Nanobody variants against a phage P4-associated integrase

An aspartate, set on a helix among arginine, lysine and leucine side chains, was the most distinctive residue of this site on the phage P4-associated integrase of Enterobacterales. The binder was a 115-residue nanobody (VHH) that faced the helix with CDR1 and CDR3.

Target sequence: MPLNDMQIRRAKPEAKAYTLGDGQGLSLLIEPNGSKSWRFRYRFAGKPKMISLGVYPTITVADARSRRDDARKLVAEGKNPSEVRKEQKLAL

Starting nanobody: QLQLVESGGGLVQAGGSMRLSCAASRNIRGYIVGWHRQAPGKQRELVAKILGTSTDYADSVKGRFTISRDNTKNTVYLQMNSLKVEDTAVYYCAAVNKLLGVQYWGQGTQVTVSS

In silico complex, binder last:
């Protein structure tokens, strides 16, 4: 089931980092220091890959879902989101 | 997928005004949203773009066109004043998330300015 606002707000840090899944490769990572960050897991060229999509609450769940959908579109087009993002940063 | 739908185009006399709308099917906060236009036989050109409160305009429309957004409606507007025959074109809405470079386009709306 997709995450709702209450689940995200109530997620408390634990001794080990853990994740709450939103679906379609998106999850919220909760670290022991209280940090909540968005992760997108996907497969590319037969290998599992992962990228960060930003930090909650600056990046809301709606923002993260938009970024996940854009990343999924890149994968469907045969492009690796992690390399596309690296190229964007270097061009700055 | 993000869908963009333009509306508000039509026929208007030179010197008139028209407002175009671009409705997005989901949250577009953080996207650069732009209006482009393509006149017959010409290449598509950027007219105006907005990111947050930052706006930018083509020289040919500065002072006449205003881009704005309403995030509560996921909608971006182009207010076009003092229209000229040269503004006749199909107007397209585009949205780009710069983090990943993915770009989305609407189907376009015709604007015809008669003398």
């Amino acid at each position: 089931m997709p995450l709702n606002d209450m689940q995200i707000r109530r997620a408390k840090p634990e001794a080990k980092a853990y994740t709450l899944g939103d679906g379609q490769g998106l999850s919220l990572l909760i670290e022991p220091n209280g940090s909540k960050s968005w992760r997108f897991r996907y497969r590319f060229a037969g290998k599992p890959k992962m990228i960060s999509l930003g930090v909650y609450p600056t990046i809301t769940v709606a923002d993260a879902r938009s970024r996940r959908d854009d990343a999924r579109k890149l994968v469907a087009e045969g492009k690796n989101p992690s390399e596309v993002r690296k190229e964007q940063k270097l061009a700055l | 997928q993000l869908q963009l739908v333009e509306s508000g185009g039509g026929l208007v006399q030179a010197g008139g005004s028209m407002r175009l709308s671009c409705a997005a099917s989901r949250n577009i906060r953080g996207y650069i949203v732009g209006w482009h236009r393509q006149a017959p036989g010409k290449q598509r050109e950027l007219v105006a773009k907005i990111l947050g409160t930052s706006t930018d305009y083509a020289d040919s429309v500065k002072g006449r066109f205003t881009i704005s957004r309403d995030n509560t409606k996921n909608t971006v507007y182009l207010q076009m004043n003092s229209l000229k025959v040269e503004d006749t074109a199909v107007y397209y809405c585009a949205a780009v998330n710069k983090l990943l470079g993915v770009q989305y386009w609407g189907q376009g709306t015709q604007v015809t300015v008669s003398s």

Numbering runs sequentially along each chain, with no antibody scheme, which makes that aspartate the target's Asp70. Every effect came from comparing predicted complexes, so structures and outcomes alike were computed rather than measured. Each step made one edit to the parent sequence, meaning the best design up to that point.

1. Q103R replaced the binder's Gln103, a CDR3 residue with no consistent target contact. Once the binder took on this edit, its predicted engagement with the target was enhanced, and Q103R was carried forward. Arg103 found no regular partner at this stage either, so the contacts did not explain the gain.

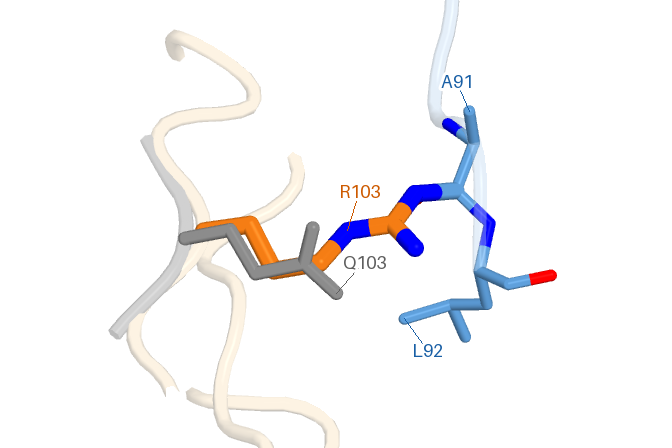
The Q103R edit near target Ala91 and Leu92, with the old side chain in gray, the new one in orange and the target's residues in blue. Only one of the repeated predictions is pictured each time, with dashes for its possible hydrogen bonds; some don't hold up in repeat predictions, and the text doesn't count them.

2. Y31K changed Tyr31 in CDR1, which lay against the target's Ser66 and hydrogen-bonded to Asp70. As a result, predicted affinity decreased sharply, and the parent sequence stayed as it was. The variant could not be placed on the target with confidence. Lysine can pair with aspartate in principle, but a flexible charged chain probably could not stand in for a rigid ring presenting a hydroxyl.

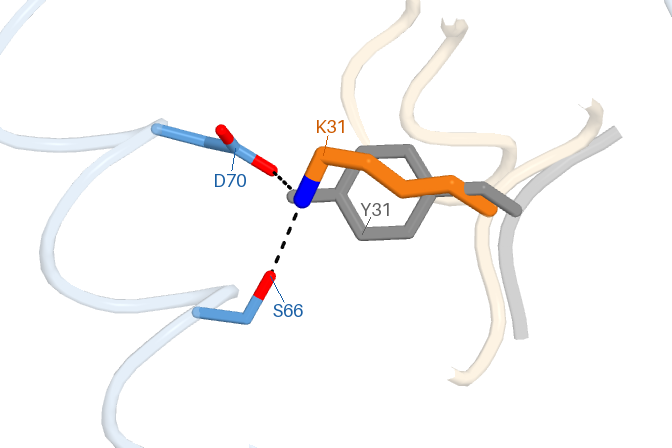
Binder edit Y31K, shown with target Ser66 and Asp70.

3. G30S added a side chain at Gly30 in CDR1, which had made no lasting contact with the target. The computed effect on binding was favorable, and the edit joined the parent sequence. Ser30 rested against the target's Asp63. Elsewhere, the binder's Arg29 gained a hydrogen bond to the backbone of target Thr58, and its Asn97 gained packing and a hydrogen bond with Asp70. Serine allows fewer backbone conformations than glycine, so it may have steadied the loop while filling a small gap.

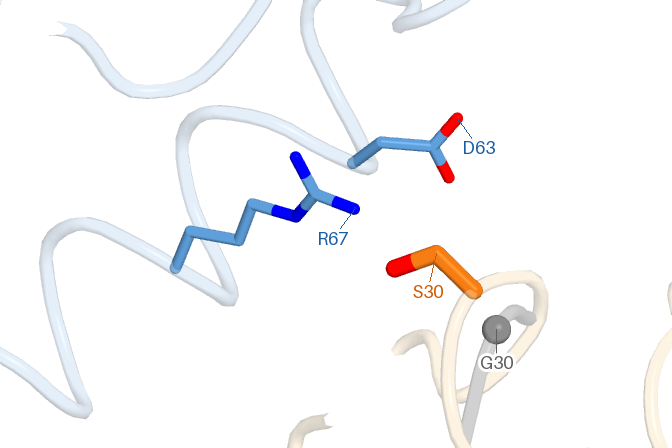
Binder edit G30S beside target Asp63 and Arg67.

4. L100S altered Leu100 in CDR3, which sat against Asp70, Ala71 and Leu74 on the target helix. The variant was predicted to bind far more weakly than the parent sequence and was dropped. No reliable binding arrangement emerged. Small, polar serine presumably could not cover the nonpolar surface that leucine had buried.

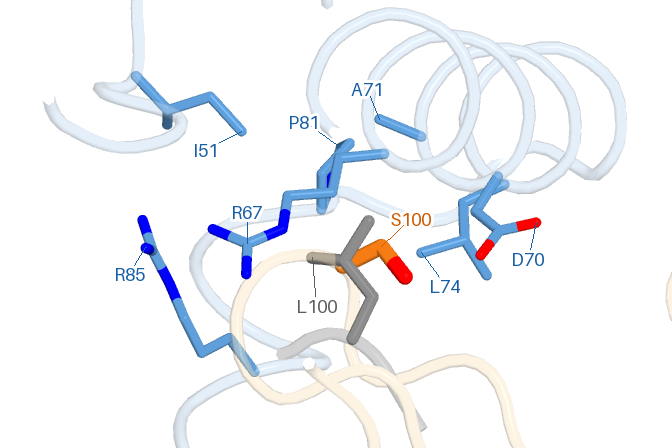
Binder edit L100S among target residues including Arg67, Asp70, Ala71 and Leu74.

5. R26L replaced Arg26 in CDR1, which formed a salt bridge with the target's Asp70, leaned on Ser66 and hydrogen-bonded to that serine's side chain and backbone. With this edit, the binder's modelled hold loosened greatly, so arginine stayed. The complex was too uncertain to read contacts from. Leucine has neither a charge nor side-chain hydrogen-bond donors, which likely accounted for the loss.

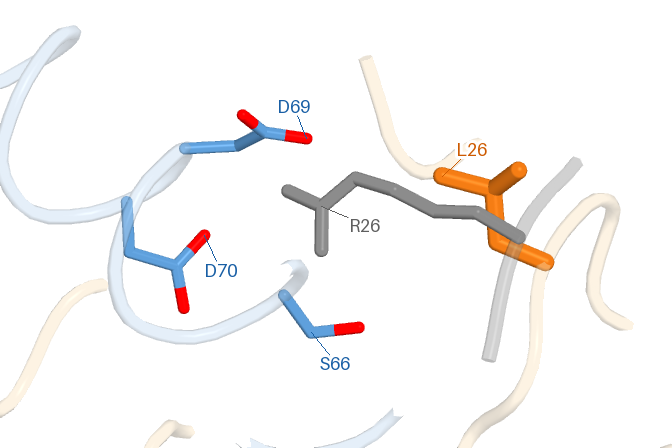
Binder edit R26L with target Ser66, Asp69 and Asp70.

6. R26W put tryptophan in place of the same binder arginine, the partner of target Ser66 and Asp70. The predicted affinity trailed that of the parent sequence by a wide margin, and the edit was set aside. Again there was no trustworthy placement. Tryptophan offers bulk and a ring NH, but these apparently were no substitute for a charged guanidinium group next to an aspartate.

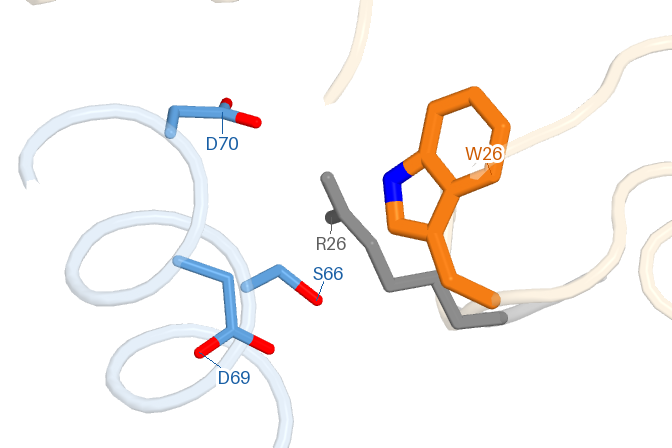
Binder edit R26W with target Ser66, Asp69 and Asp70.

7. Y31F removed only the hydroxyl from the binder's Tyr31, which at this point touched target Ser66 and Asp70 and hydrogen-bonded to Asp70 and the Ser66 backbone. When the binder took on this edit, its expected engagement was severely impaired, and tyrosine was retained. The variant had no dependable bound position. Since the ring was still present, the result pointed to the hydroxyl and its hydrogen bonding as a key part of what tyrosine supplied.

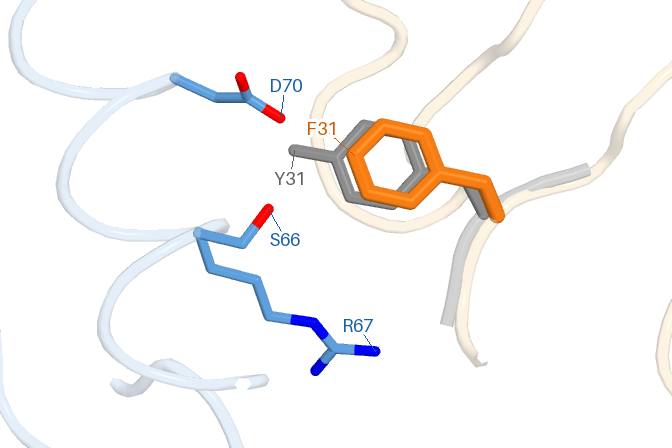
Binder edit Y31F next to target Ser66, Arg67 and Asp70.

8. R29G stripped the side chain from Arg29 in CDR1, which had a salt bridge to the target's Asp63 and a hydrogen bond to the Thr58 backbone. Predicted affinity roughly held as a result, and the parent sequence was left alone. Gly29 only grazed Asp63. The arginine's interactions may have been worth little more than the cost of desolvating and ordering a long side chain, a reminder that salt bridges differ widely in value.

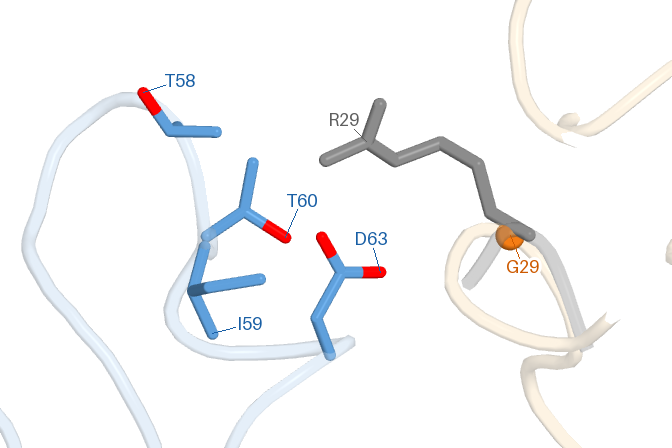
Binder edit R29G alongside target Thr58, Ile59, Thr60 and Asp63.

9. I32L exchanged Ile32 in CDR1, which had no persistent contact with the target, for its isomer. The effect on binding was computed to be favorable, and the edit was kept. Leu32 showed no stable contact at this step either, leaving the gain without a direct explanation. Moving the side-chain branch away from the backbone might have suited the local conformation.

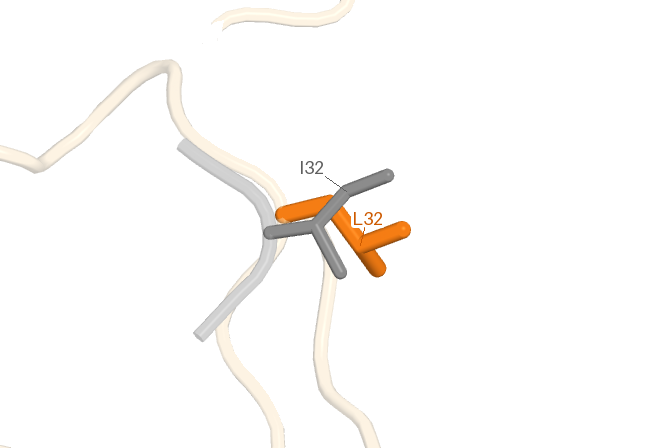
Binder edit I32L, with no target residue near enough to draw.

10. L51E put an acidic side chain at Leu51 in CDR2, another position without a regular target partner. The variant was expected to bind more strongly than the parent sequence and took its place. Glu51 made no steady contact itself, but the nanobody shifted on the target. Its Ser30 gained a hydrogen bond to target Arg67, while its Leu99 and Leu100 lost their packing against target Arg85 and Leu74, respectively. The benefit seemed indirect, and the contacts did not show why glutamate brought about the shift.

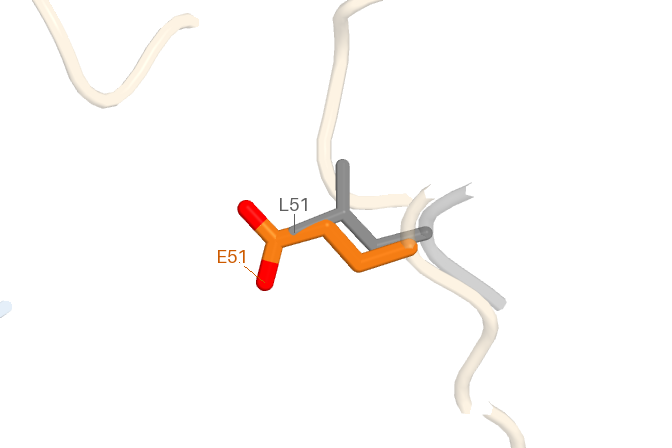
Binder edit L51E, with no target residue within drawing range.

11. N97S shortened Asn97 in CDR3, which hydrogen-bonded to the target's Asp70. With this edit, the predicted hold on the target loosened greatly, and asparagine stayed. Ser97 still bonded to Asp70, and the binder's Lys49 and Leu100 picked up packing against target Leu92 and Leu74. In CDR1, however, Asn27 lost its packing and hydrogen bond with target Ala62, and Arg29 lost its bond to Thr58. Reaching Asp70 with a shorter side chain may have seated the neighboring loop less well.

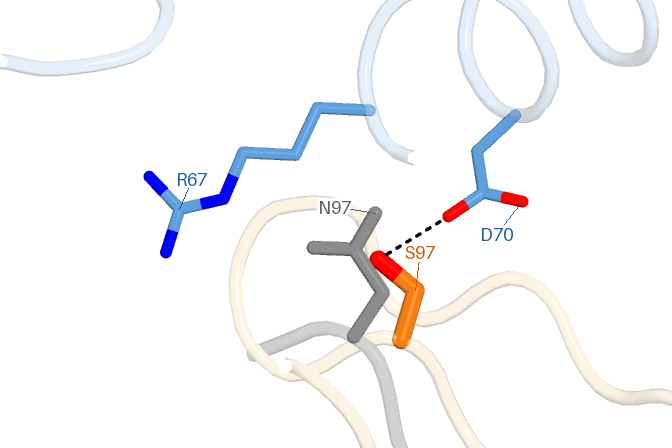
Binder edit N97S near target Arg67 and Asp70.

12. S30H enlarged the binder's Ser30, which touched target Asp63 and hydrogen-bonded to Arg67. The computed affinity trailed that of the parent sequence, so serine remained. His30 lay against Ile59 and Asp63 and hydrogen-bonded to Asp63, and binder Lys49 met target Leu92. However, the bond to Arg67 was gone, as were the bond from binder Asn27 to the Ala62 backbone and the packing of binder Leu99 against target Leu53. A small polar residue probably fitted here with less disturbance to its surroundings than a ring.

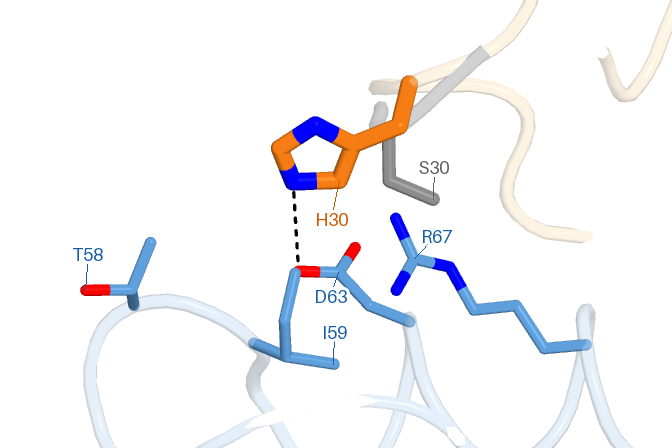
Binder edit S30H with target Thr58, Ile59, Asp63 and Arg67.

13. L32M changed the binder's Leu32, which by now rested on the target's Leu92. When the binder took on methionine, its predicted engagement was essentially preserved, and the parent sequence kept leucine. Met32 had no consistent target contact, while binder Leu99 regained its packing against target Arg85. Either these changes offset each other or the Leu92 contact contributed little.

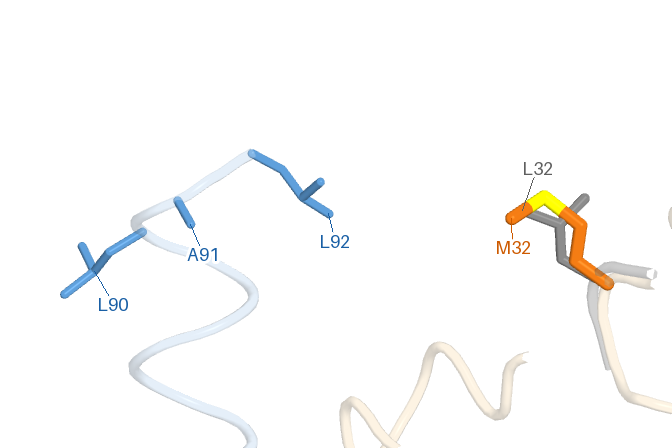
Binder edit L32M beside target Leu90, Ala91 and Leu92.

14. R26Q placed a neutral amide at the binder's Arg26, which was hydrogen-bonded to target Ser66 and salt-bridged to Asp70. As a result, modelled affinity decreased steeply, and the edit was discarded. Gln26 merely brushed Ser66 and Asp69, and binder Ser30 lost its bond to target Arg67. Together with leucine and tryptophan, glutamine suggested that this position needed arginine's combination of reach, charge and hydrogen bonding.

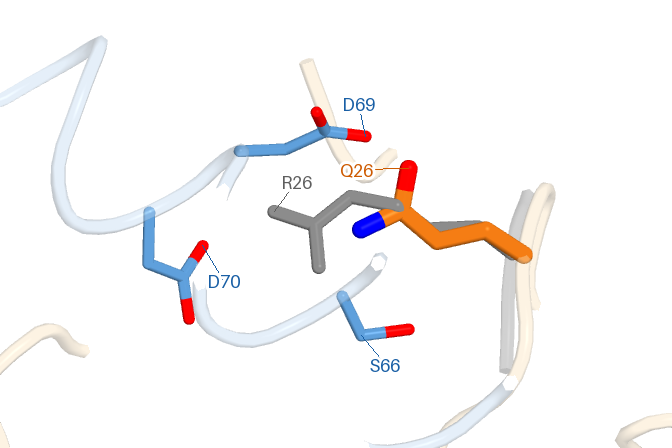
Binder edit R26Q with target Ser66, Asp69 and Asp70.

15. Y31Q substituted glutamine for the binder's Tyr31, which lay on target Ser66 and bonded to its backbone and to Asp70. The predicted effect on binding was strongly unfavorable, and the parent sequence stood. No convincing bound arrangement was found. Glutamine can donate hydrogen bonds, but it likely lacked the length and rigidity to put them where tyrosine did.

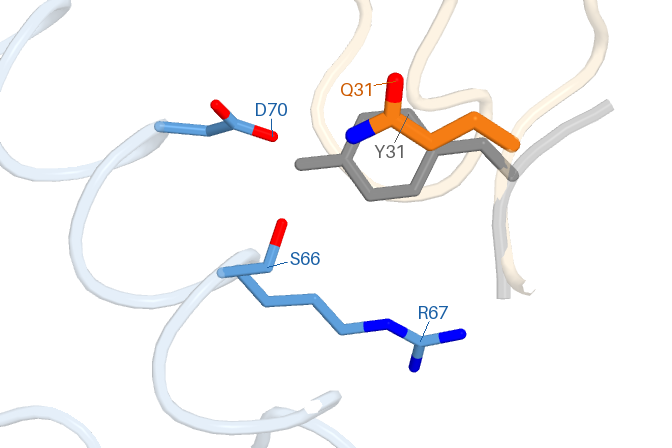
Binder edit Y31Q next to target Ser66, Arg67 and Asp70.

16. G34M introduced a long nonpolar side chain at Gly34 in CDR1, which had only a glancing contact with target Leu92. The variant was predicted to bind about on par with the parent sequence and was not adopted. Met34 found no steady partner. Binder Leu99 gained packing against target Arg85 and binder Gln1 lost it against Lys73, so the extra bulk appeared to bring no net benefit.

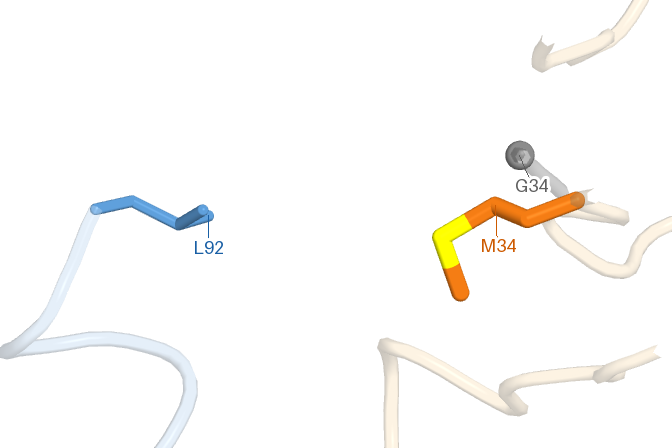
Binder edit G34M near target Leu92.

17. Y31R put arginine at the binder's Tyr31, the residue packed against target Ser66 and hydrogen-bonded to that backbone and Asp70. With this edit, the computed hold loosened drastically, and tyrosine stayed. Arg31 hydrogen-bonded to Ser66 and formed a salt bridge with Asp70, and binder Leu99 gained contact with target Arg85. However, the binder's Arg26 lost its own bonds to Ser66 and its salt bridge to Asp70. The new arginine apparently competed with the existing one for the same partners, while giving up the tyrosine ring.

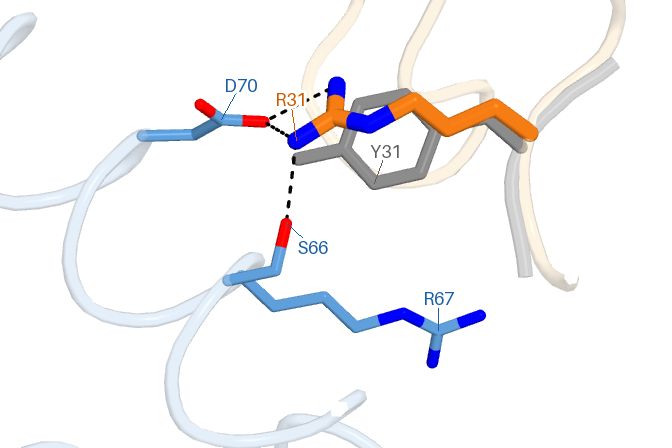
Binder edit Y31R next to target Ser66, Arg67 and Asp70.

The best design overall was the parent sequence established at step 10, carrying G30S+I32L+L51E+Q103R. It ranked far above the start in predicted binding, and its interface was modelled with confidence.

Final nanobody: QLQLVESGGGLVQAGGSMRLSCAASRNIRSYLVGWHRQAPGKQRELVAKIEGTSTDYADSVKGRFTISRDNTKNTVYLQMNSLKVEDTAVYYCAAVNKLLGVRYWGQGTQVTVSS

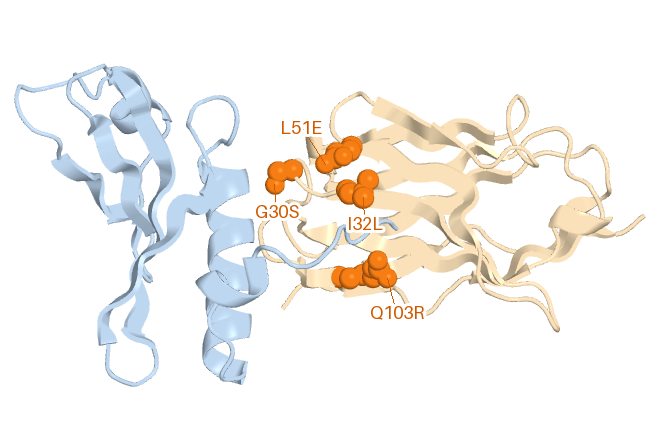
The whole final complex, with the target in pale blue, the binder in pale orange and the side chains that differ from the start as orange spheres.

Taken together, the predictions favored a binder that surrounded the target's Asp70 with well-placed polar groups. That meant arginine at binder position 26 and tyrosine at 31, both also engaging Ser66, and asparagine rather than serine at 97. The binder's Tyr104 bonded to Asp70 too, and its Asn27 to Ala62, Asp63 and Ser66, though neither was varied. Beside this polar center, the predictions favored nonpolar leucine at 100, against target Asp70 and Ala71, and a small polar serine at 30, between Asp63 and Arg67.

Further out, they preferred leucine or methionine to isoleucine at binder position 32, glutamate at 51, and arginine at 103, which reached the backbone of target Ala91 in the final model. The reasons for these preferences were less clear. Glycine at 29 and methionine at 34 were tolerated without gain. The changes to avoid, by these predictions, were removing the charge at 26, losing the hydroxyl or ring at 31, trimming 97 or 100 to serine, crowding 30 with histidine, and adding a positive side chain that competed with Arg26 for Asp70.